Researcher: The target is a SprT-like domain-containing protein from Chromatiaceae: MQHSETIEGFRRDPMAPGRRRPDAGSHLAASEMSEADFALRHEAIEQSRRLLQLAERHYRRTMPTPEIRFDLRGQAAGQARIAPTGTQIRYNRQLLHDNPTEFLNQTIPHEVAHLVAYRVFGRRIRPHGREWQAVMAFFGAPAQRCHRFAVKRGTGRQLARHAYHCACRTHALTSIRHNRVLRGRRYYCRTCGQWLRPGAHPGMAGTPADD

The starting minibinder is: MTPEERRLFEDLVDFFLDALDPDVGEENPLTESEAREAFRELFGVDPDDPEEFDRASREFLEENGEELEEFRRRRQ

Computed backbone of the complex, before any changes:
């Protein structure tokens, strides 16, 4: 087990890289960065745990607690790993610091959703497939690879979403599906089989994701 | 539109909607009018404009083509 320094360990994560880019722009001073960095890592851990607890209630399955590390480097924001020895999430500490709102609202749900999707739907799913996308929708996070396509093209338009629910979760339906519901068509939850009803699930904290 | 383009058009709409809410099943497929409206909303172009359809389809397939082919296989 790696051991942190007592008080100085709080100011500096022992798992963090031993080197920083000295001229990386608007980074905080080393002492202030240590304290702010600790608070952000704590918040990332708490957000990860909140999403797992929500998923436990929603899917009625225990969600093993992953080992959470902040040692990922480079351009990737996070990495989920599922192995016989357990589950792990690695977060990029620098990217968490650089854009904490986006990290907490997109990166963390993205990685936690991999663990949830594996637990609920099994190991023979595609990483960003239908199952993962369903978990992302439950979290109220942007779940669609096609959303990145629209952002990449520079359209910037929000896709309109309407909250529906079944017994187990909230579904954020597109306007296209919503309008078909208004015309008498029905949609059902593939997990629990119930027909969708308007409105968010009563027990869920999240709302439909912003585009 | 050729039969191949029509099939691609329908698959693009179905795949994109499924990707946006994959845990939702539908009772009835979209009508042709509904699919055109969906394509405009999802891709931001008119599917009846051949140049815009070809461009949007090509760009989408470059990023999502393997997933679309898997989607097609699962629907068979």
């Amino acid at each position: 087990m790696q051991h942190s320094e007592t008080i100085e360990g709080f100011r500096r994560d022992p798992m963090a890289p031993g080197r920083r880019r000295p001229d990386a722009g608007s980074h905080l001073a080393a002492s202030e960065m240590s304290e702010a960095d600790f608070a952000l890592r704590h918040e990332a851990i708490e957000q990860s745990r909140r999403l797992l607890q929500l998923a436990e209630r929603h899917y009625r399955r225990t969600m093993p607690t992953p080992e959470i590390r902040f040692d990922l480097r480079g351009q990737a924001a996070g990495q989920a790993r599922i192995a016989p020895t357990g589950t792990q999430i690695r977060y990029n500490r620098q990217l968490l610091h650089d854009n904490p709102t986006e990290f907490l609202n997109q990166t963390i749900p993205h990685e936690v959703a991999h663990l949830v999707a594996y637990r609920v739907f099994g190991r023979r799913i595609r990483p960003h497939g239908r199952e993962w996308q369903a978990v992302m929708a439950f979290f109220g996070a942007p779940a669609q690879r096609c959303h990145r396509f629209a952002v990449k093209r520079g359209t910037g338009r929000q896709l309109a979403r309407h909250a529906y629910h079944c017994a187990c979760r909230t579904h954020a339906l597109t306007s296209i599906r919503h309008n078909r519901v208004l015309r008498g068509r029905r949609y059902y939850c593939r997990t629990c089989g119930q027909w969708l009803r308007p409105g968010a699930h009563p027990g869920m904290a999240g709302t439909p994701a912003d585009d | 539109m050729t039969p191949e383009e029509r099939r691609l058009f329908e698959d693009l709409v179905d795949f994109f909607l499924d990707a946006l809410d994959p845990d939702v099943g539908e009772e009835n497929p979209l009508t042709e009018s509904e699919a055109r409206e969906a394509f405009r909303e999802l891709f931001g172009v008119d599917p009846d404009d051949p140049e815009e359809f070809d461009r949007a389809s090509r760009e989408f397939l470059e990023e999502n083509g393997e997933e679309l082919e898997e989607f097609r296989r699962r629907r068979q």

Modeller: Every structure and binding outcome here is a computed prediction, with no measurement behind it.

Researcher: What does E26H/F43W do to the binder? Its Glu26 forms a salt bridge with target Arg180 and packs against Tyr187, while its Phe43 only grazes target Arg153.

Modeller: Predicted affinity is about the same, so the starting design remains the incumbent. His26 keeps the Tyr187 contact but gives up the salt bridge, and Trp43 rests on target Phe149 and Lys152 in a shifted pose. The added packing may offset the lost charge pair.

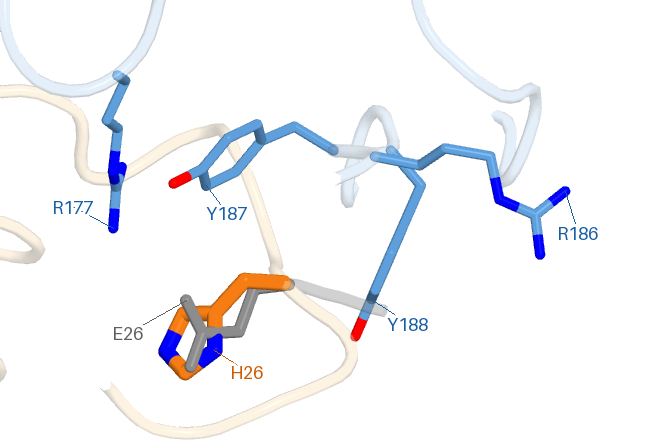
E26H near target Arg186, Tyr187 and Tyr188, with the old side chain gray, the new one orange and target residues blue. Here and below, any dashes link polar atoms that lie close in one sampled model; a bond that most other predictions lack is treated as absent in the text.

Researcher: And D21E/E62A? Asp21, in a binder loop, has a backbone hydrogen bond with target Arg177. Glu62, in helix 3, makes no lasting target contact.

Modeller: This mutant ranks better and becomes the incumbent. The pose shifts, and Glu21 packs against target Leu173, Thr174 and Arg177, hydrogen-bonds to Thr174 and forms a salt bridge with Arg177. Ala62 stays clear of the target. Glutamate's longer reach is a plausible explanation, though the two mutations are not tested separately.

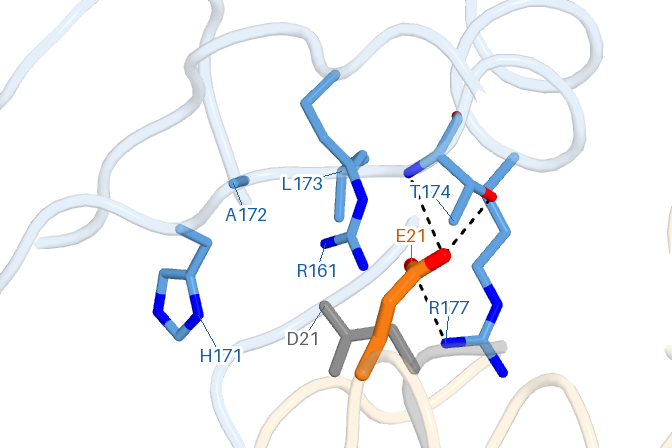
D21E beside target Leu173, Thr174 and Arg177.

Researcher: What about D23L? In the same loop, Asp23 pairs with target Arg169 through a salt bridge and with Arg190 through a hydrogen bond between backbones.

Modeller: Predicted affinity increases sharply, and the mutation is carried forward. Leu23 keeps the backbone bond and packs against Arg169, whose side chain has a nonpolar stem. As the pose adjusts, binder Leu20 gains contacts with target Leu159 and Arg161, although binder residues 27 to 29 lose backbone bonds. An uncharged side chain here may let the binder seat better overall.

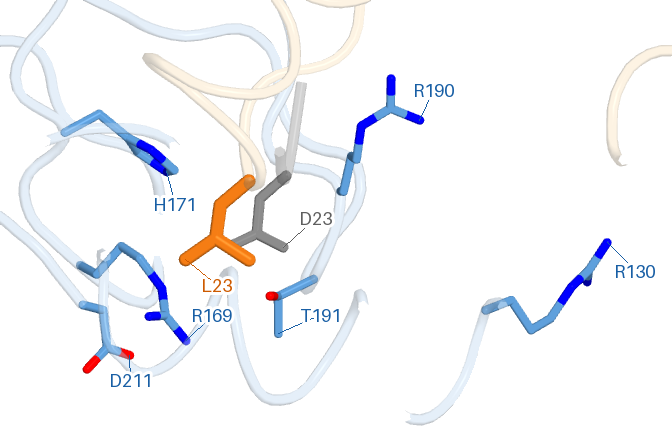
D23L with target Arg169, His171 and Arg190.

Researcher: How does A38Q fare? Ala38, in the binder's helix 2, just brushes target Arg180.

Modeller: It ranks worse than the incumbent. Gln38 packs against target Ile176 and Arg180 and hydrogen-bonds to the latter, but binder Glu37 loses its Arg180 salt bridge, Leu20 leaves target Thr174, and Pro22 loses its backbone bond to target Arg190. The larger side chain seems to make contacts at the expense of others.

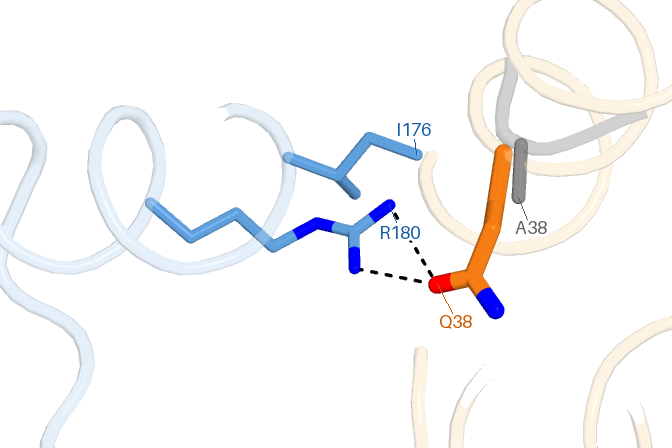
A38Q next to target Ile176 and Arg180.

Researcher: In that helix, Glu34 has a salt bridge with target Arg185 and a backbone hydrogen bond with Arg180. What happens with E34Q?

Modeller: Predicted affinity decreases, so Glu34 stays. Gln34 still hydrogen-bonds to Arg185, but a neutral amide cannot form a salt bridge. The side chains are nearly the same size, which suggests that the negative charge matters.

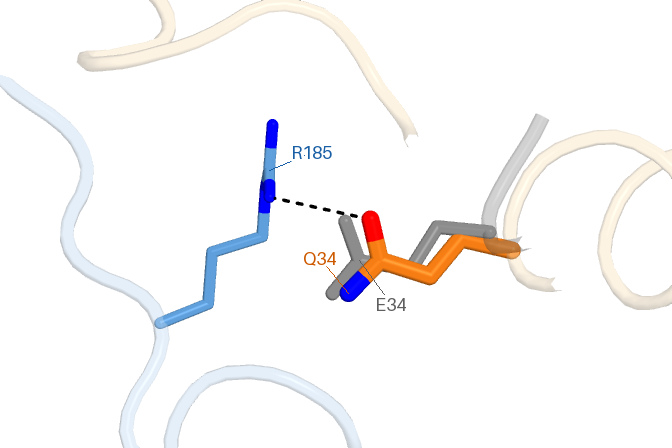
E34Q and target Arg185.

Researcher: What does A38W do, again replacing the alanine that lightly touches target Arg180?

Modeller: The mutant ranks far worse. Trp38 packs against target Ile176, but the pose moves, separating binder Phe16 from target Phe149 and binder Leu20 from target Cys146. With glutamine also unfavorable, this position probably has little room to spare, and the incumbent keeps alanine.

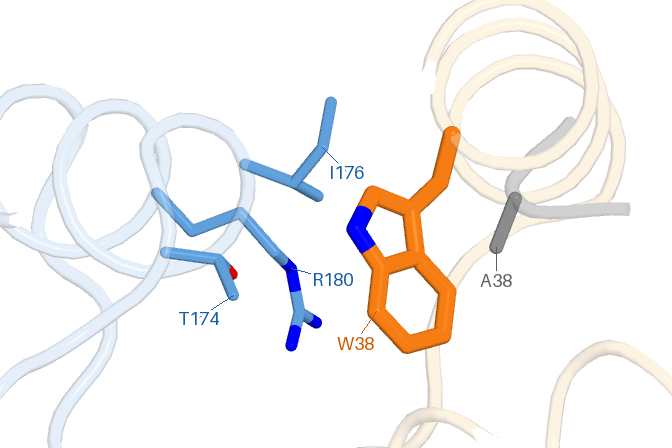
A38W among target Thr174, Ile176 and Arg180.

Researcher: And L23Y/L30M? Binder Leu23 lies against target Arg169 and bonds to the Arg190 backbone. Leu30, in a loop, only skims target Arg185.

Modeller: Predicted affinity increases, making this the new incumbent. Tyr23 retains the backbone bond without the Arg169 packing, and Met30 touches Arg185 as lightly as leucine does. The contacts don't explain the gain, and neither mutation can be credited alone.

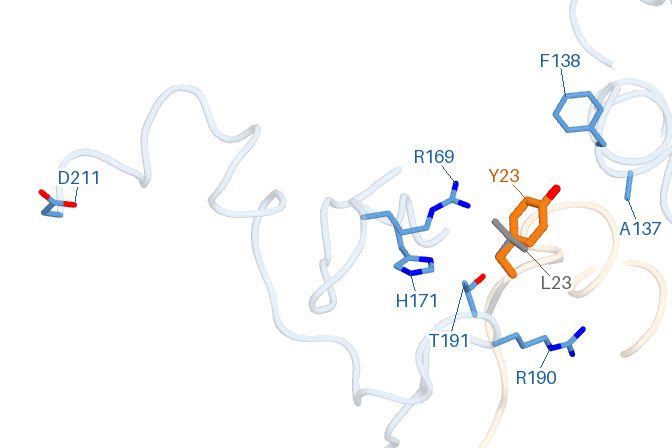
L23Y with target Ala137, Phe138, Arg169 and Arg190.

Researcher: E37L/E70Q removes two acids from the binder. Glu37 forms salt bridges with target Arg180 and Arg183. Glu70, in helix 3, forms one with Arg126 and packs against His128, Gly129 and Gln133. What is the result?

Modeller: A large decrease in predicted affinity. Leu37 holds no stable contact, Gln70 lies against a different patch at target Gln53 and Leu54, and binder Glu67 loses target Trp132 and Gln133. Losing charge pairs in two helices probably loosens the interface, though each mutation's share is unknown.

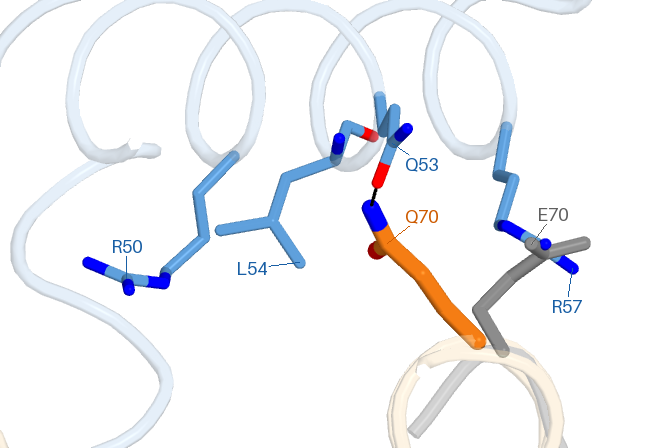
E70Q near target Arg50, Gln53, Leu54 and Arg57, with the old binder overlaid on the new pose.

Researcher: What about F15I/E63Q? Phe15, in helix 1, is at the fringe of target Arg145 and Cys146. Binder Glu63 has packing and a backbone hydrogen bond with Arg145, plus a salt bridge with target Lys152.

Modeller: This pair ranks much worse. Ile15 has no lasting target contact, and Gln63 merely grazes target Arg148, Lys152 and Arg153. In the shifted pose, binder Phe16 and Leu20 both leave target Cys146. The lost charge, the lost aromatic ring or both could be responsible.

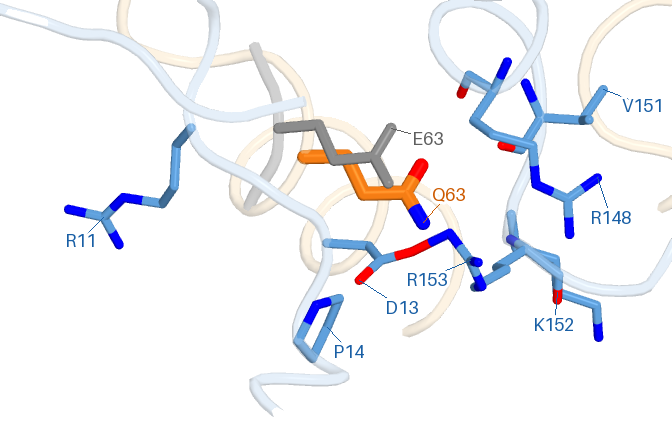
E63Q near target Arg148, Lys152 and Arg153, with the old binder overlaid on the new pose.

Researcher: Pro29, in the loop before the binder's helix 2, has a backbone hydrogen bond with target Arg185. How does P29V compare?

Modeller: It falls far below the incumbent in the ranking. The prediction cannot place this mutant with confidence, so Val29's contacts are uncertain. Proline restricts the backbone and may hold the loop in shape, but that is a tentative reading.

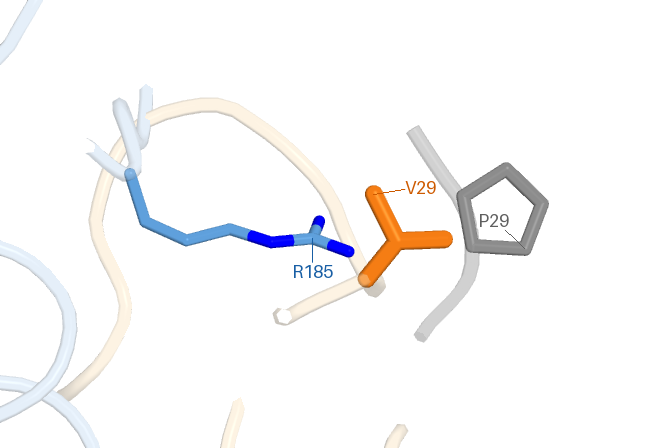
P29V beside target Arg185, with the mutant overlaid on the incumbent's pose.

Researcher: And L20F/F71Y? Binder Leu20 nestles against target Cys146, Leu159 and Thr174, with a backbone hydrogen bond to Arg161. Phe71, in helix 3, makes glancing contact with target Gln133.

Modeller: Predicted affinity decreases steeply. Phe20 packs against target Ala143, Cys146, His147, Leu159 and Arg161, but loses Thr174 and the backbone bond. Tyr71 makes no stable contact, and binder Glu63 loses its salt bridge with target Lys152. The ring may fit poorly where leucine sits, although F71Y could also contribute.

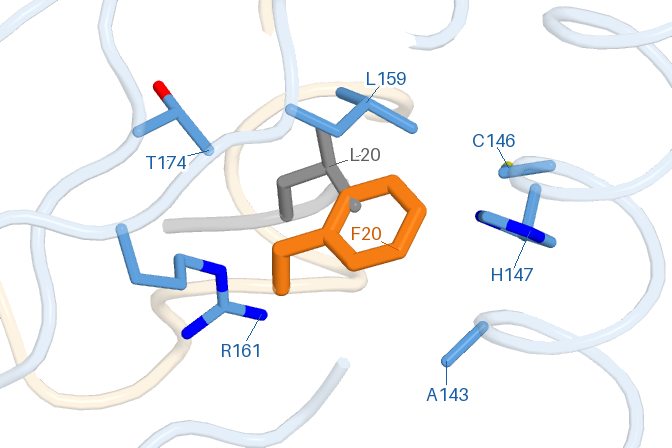
L20F surrounded by target Ala143, Cys146, His147, Leu159 and Arg161.

Researcher: What does E67D/F71W do? Binder Glu67 has a salt bridge with target Arg145, packing with Trp132 and a backbone hydrogen bond with Gln133, the residue that Phe71 brushes.

Modeller: It ranks far worse as well. Neither new residue keeps hold of the target, and the pose shifts, taking binder Phe16 off target Cys146 and Phe149. Aspartate may be too short to reach Arg145, or tryptophan too bulky to fit.

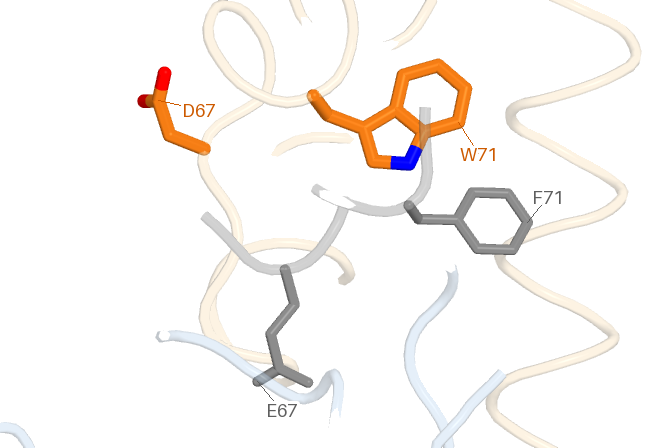
E67D/F71W, with the old binder overlaid on the new pose and no target residue close enough to draw.

Researcher: What happens with F15M, a single change to the binder phenylalanine that grazes target Arg145 and Cys146?

Modeller: Predicted affinity decreases greatly. Met15 has no persistent contact, the pose moves, and binder Leu20 loses target Cys146, Leu159 and Arg161. Much the same happens in the mutant containing F15I. Despite its light contact, Phe15 may support the binder's fold or the placement of helix 1.

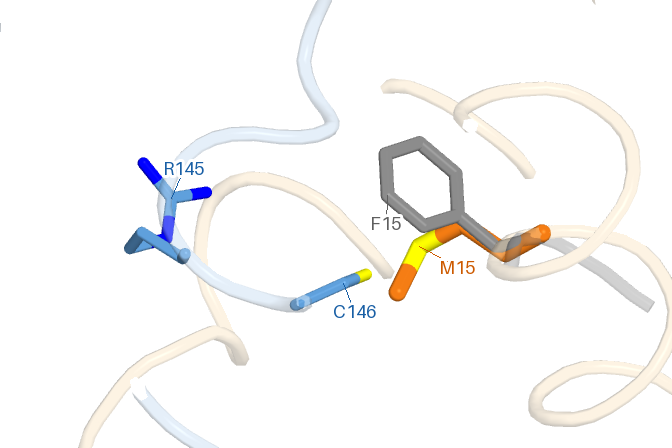
F15M near target Arg145 and Cys146.

Researcher: How about L20Q/E41M? Leu20 sits against target Cys146, Leu159 and Thr174 and bonds to Arg161. Glu41, in helix 2, packs against target Gln158 and Ile176 and forms a salt bridge with Arg180.

Modeller: The mutant ranks much worse. It adopts a different pose, in which neither new residue has a stable target contact. Putting a polar amide on a largely nonpolar patch and removing a charge pair could each undermine the incumbent's arrangement.

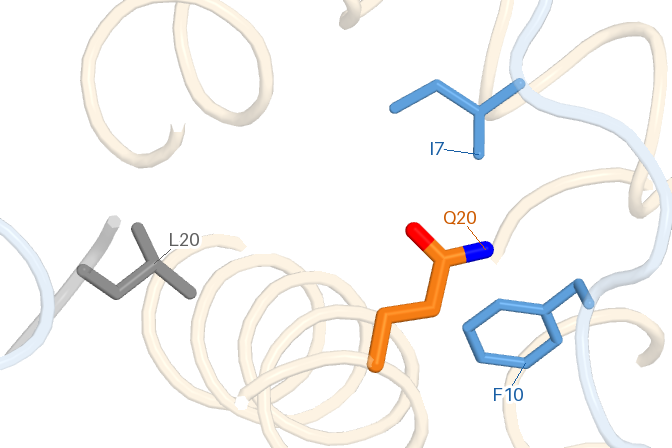
L20Q near target Ile7 and Phe10, with the old binder overlaid on the new pose.

Researcher: E34R reverses the charge of the binder glutamate that engages target Arg180 and Arg185. What follows?

Modeller: Predicted affinity decreases by a wide margin. The binder sits in another pose, with Arg34 making no lasting contact. Repulsion from the target's arginines is the likely cause, which fits the milder loss when glutamine simply removes the charge.

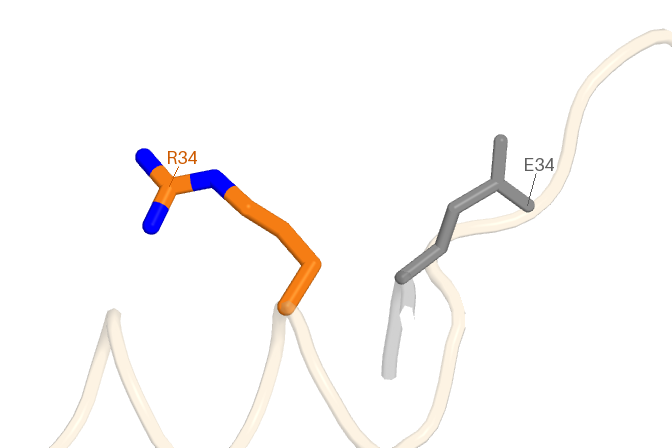
E34R, with the old binder overlaid on the new pose and no target residue close enough to draw.

Researcher: And R40Y/E63K? Arg40, in the binder's helix 2, scarcely reaches target Thr155, while Glu63 contacts target Arg145 and pairs with Lys152.

Modeller: This mutant ranks far worse, leaving the incumbent in place. Tyr40 has no stable contact, Lys63 only brushes Lys152, and the pose shifts, costing helix 1 contacts with target Pro142, Cys146 and Leu159. Like the mutant containing E63Q, it suggests that position 63 prefers an acid, but both include a second mutation.

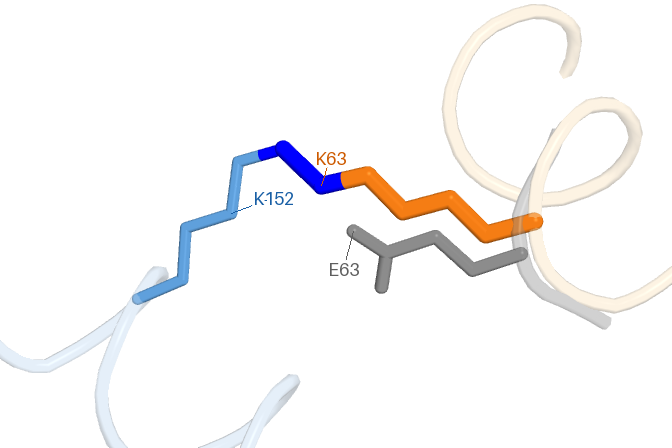
E63K beside target Lys152, with the old binder overlaid on the new pose.

Researcher: Which design is best overall?

Modeller: The one carrying D21E/D23Y/L30M/E62A relative to the start. It ranks far better than the starting design, and its interface is predicted with confidence.

Its sequence is: MTPEERRLFEDLVDFFLDALEPYVGEENPMTESEAREAFRELFGVDPDDPEEFDRASREFLAENGEELEEFRRRRQ

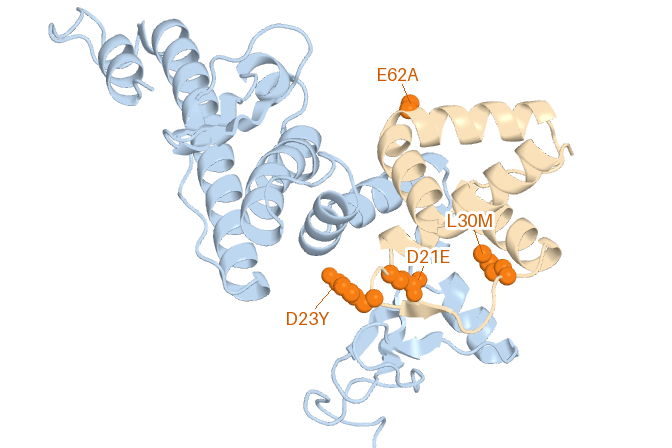
The final complex, with the target pale blue, the binder pale orange and side chains that differ from the start as orange spheres.

Researcher: What does this target want from a binder?

Modeller: The predictions favor a nonpolar patch flanked by acids. Binder Phe16, Ala19, Leu20 and Phe60 cover the surface formed by target Pro142, Cys146, Phe149 and Leu159, while binder Leu17 and Leu42 meet target Ile176. A short binder strand adds Val24 packing against target Leu173 and Tyr187, and Gly25 bonding to the Tyr188 backbone. Just before it, the best design has glutamate at 21, reaching target Thr174 and Arg177, and a large uncharged residue at 23.

Binder glutamates 34, 37 and 41 face target Arg180, Arg183 and Arg185, and glutamates 63, 67 and 70 face target Lys152, Arg145 and Arg126. The case for an acid is clearest at 34, since the other five, like Leu20, are changed only in double mutants.

The predictions argue against neutralizing or reversing those charges, enlarging Ala38, or replacing Phe15 or Pro29. They also favor keeping Leu20 and Phe71, on less direct evidence. Extra contacts at one position can cost others across the interface, so the fit of the whole binder appears to matter most.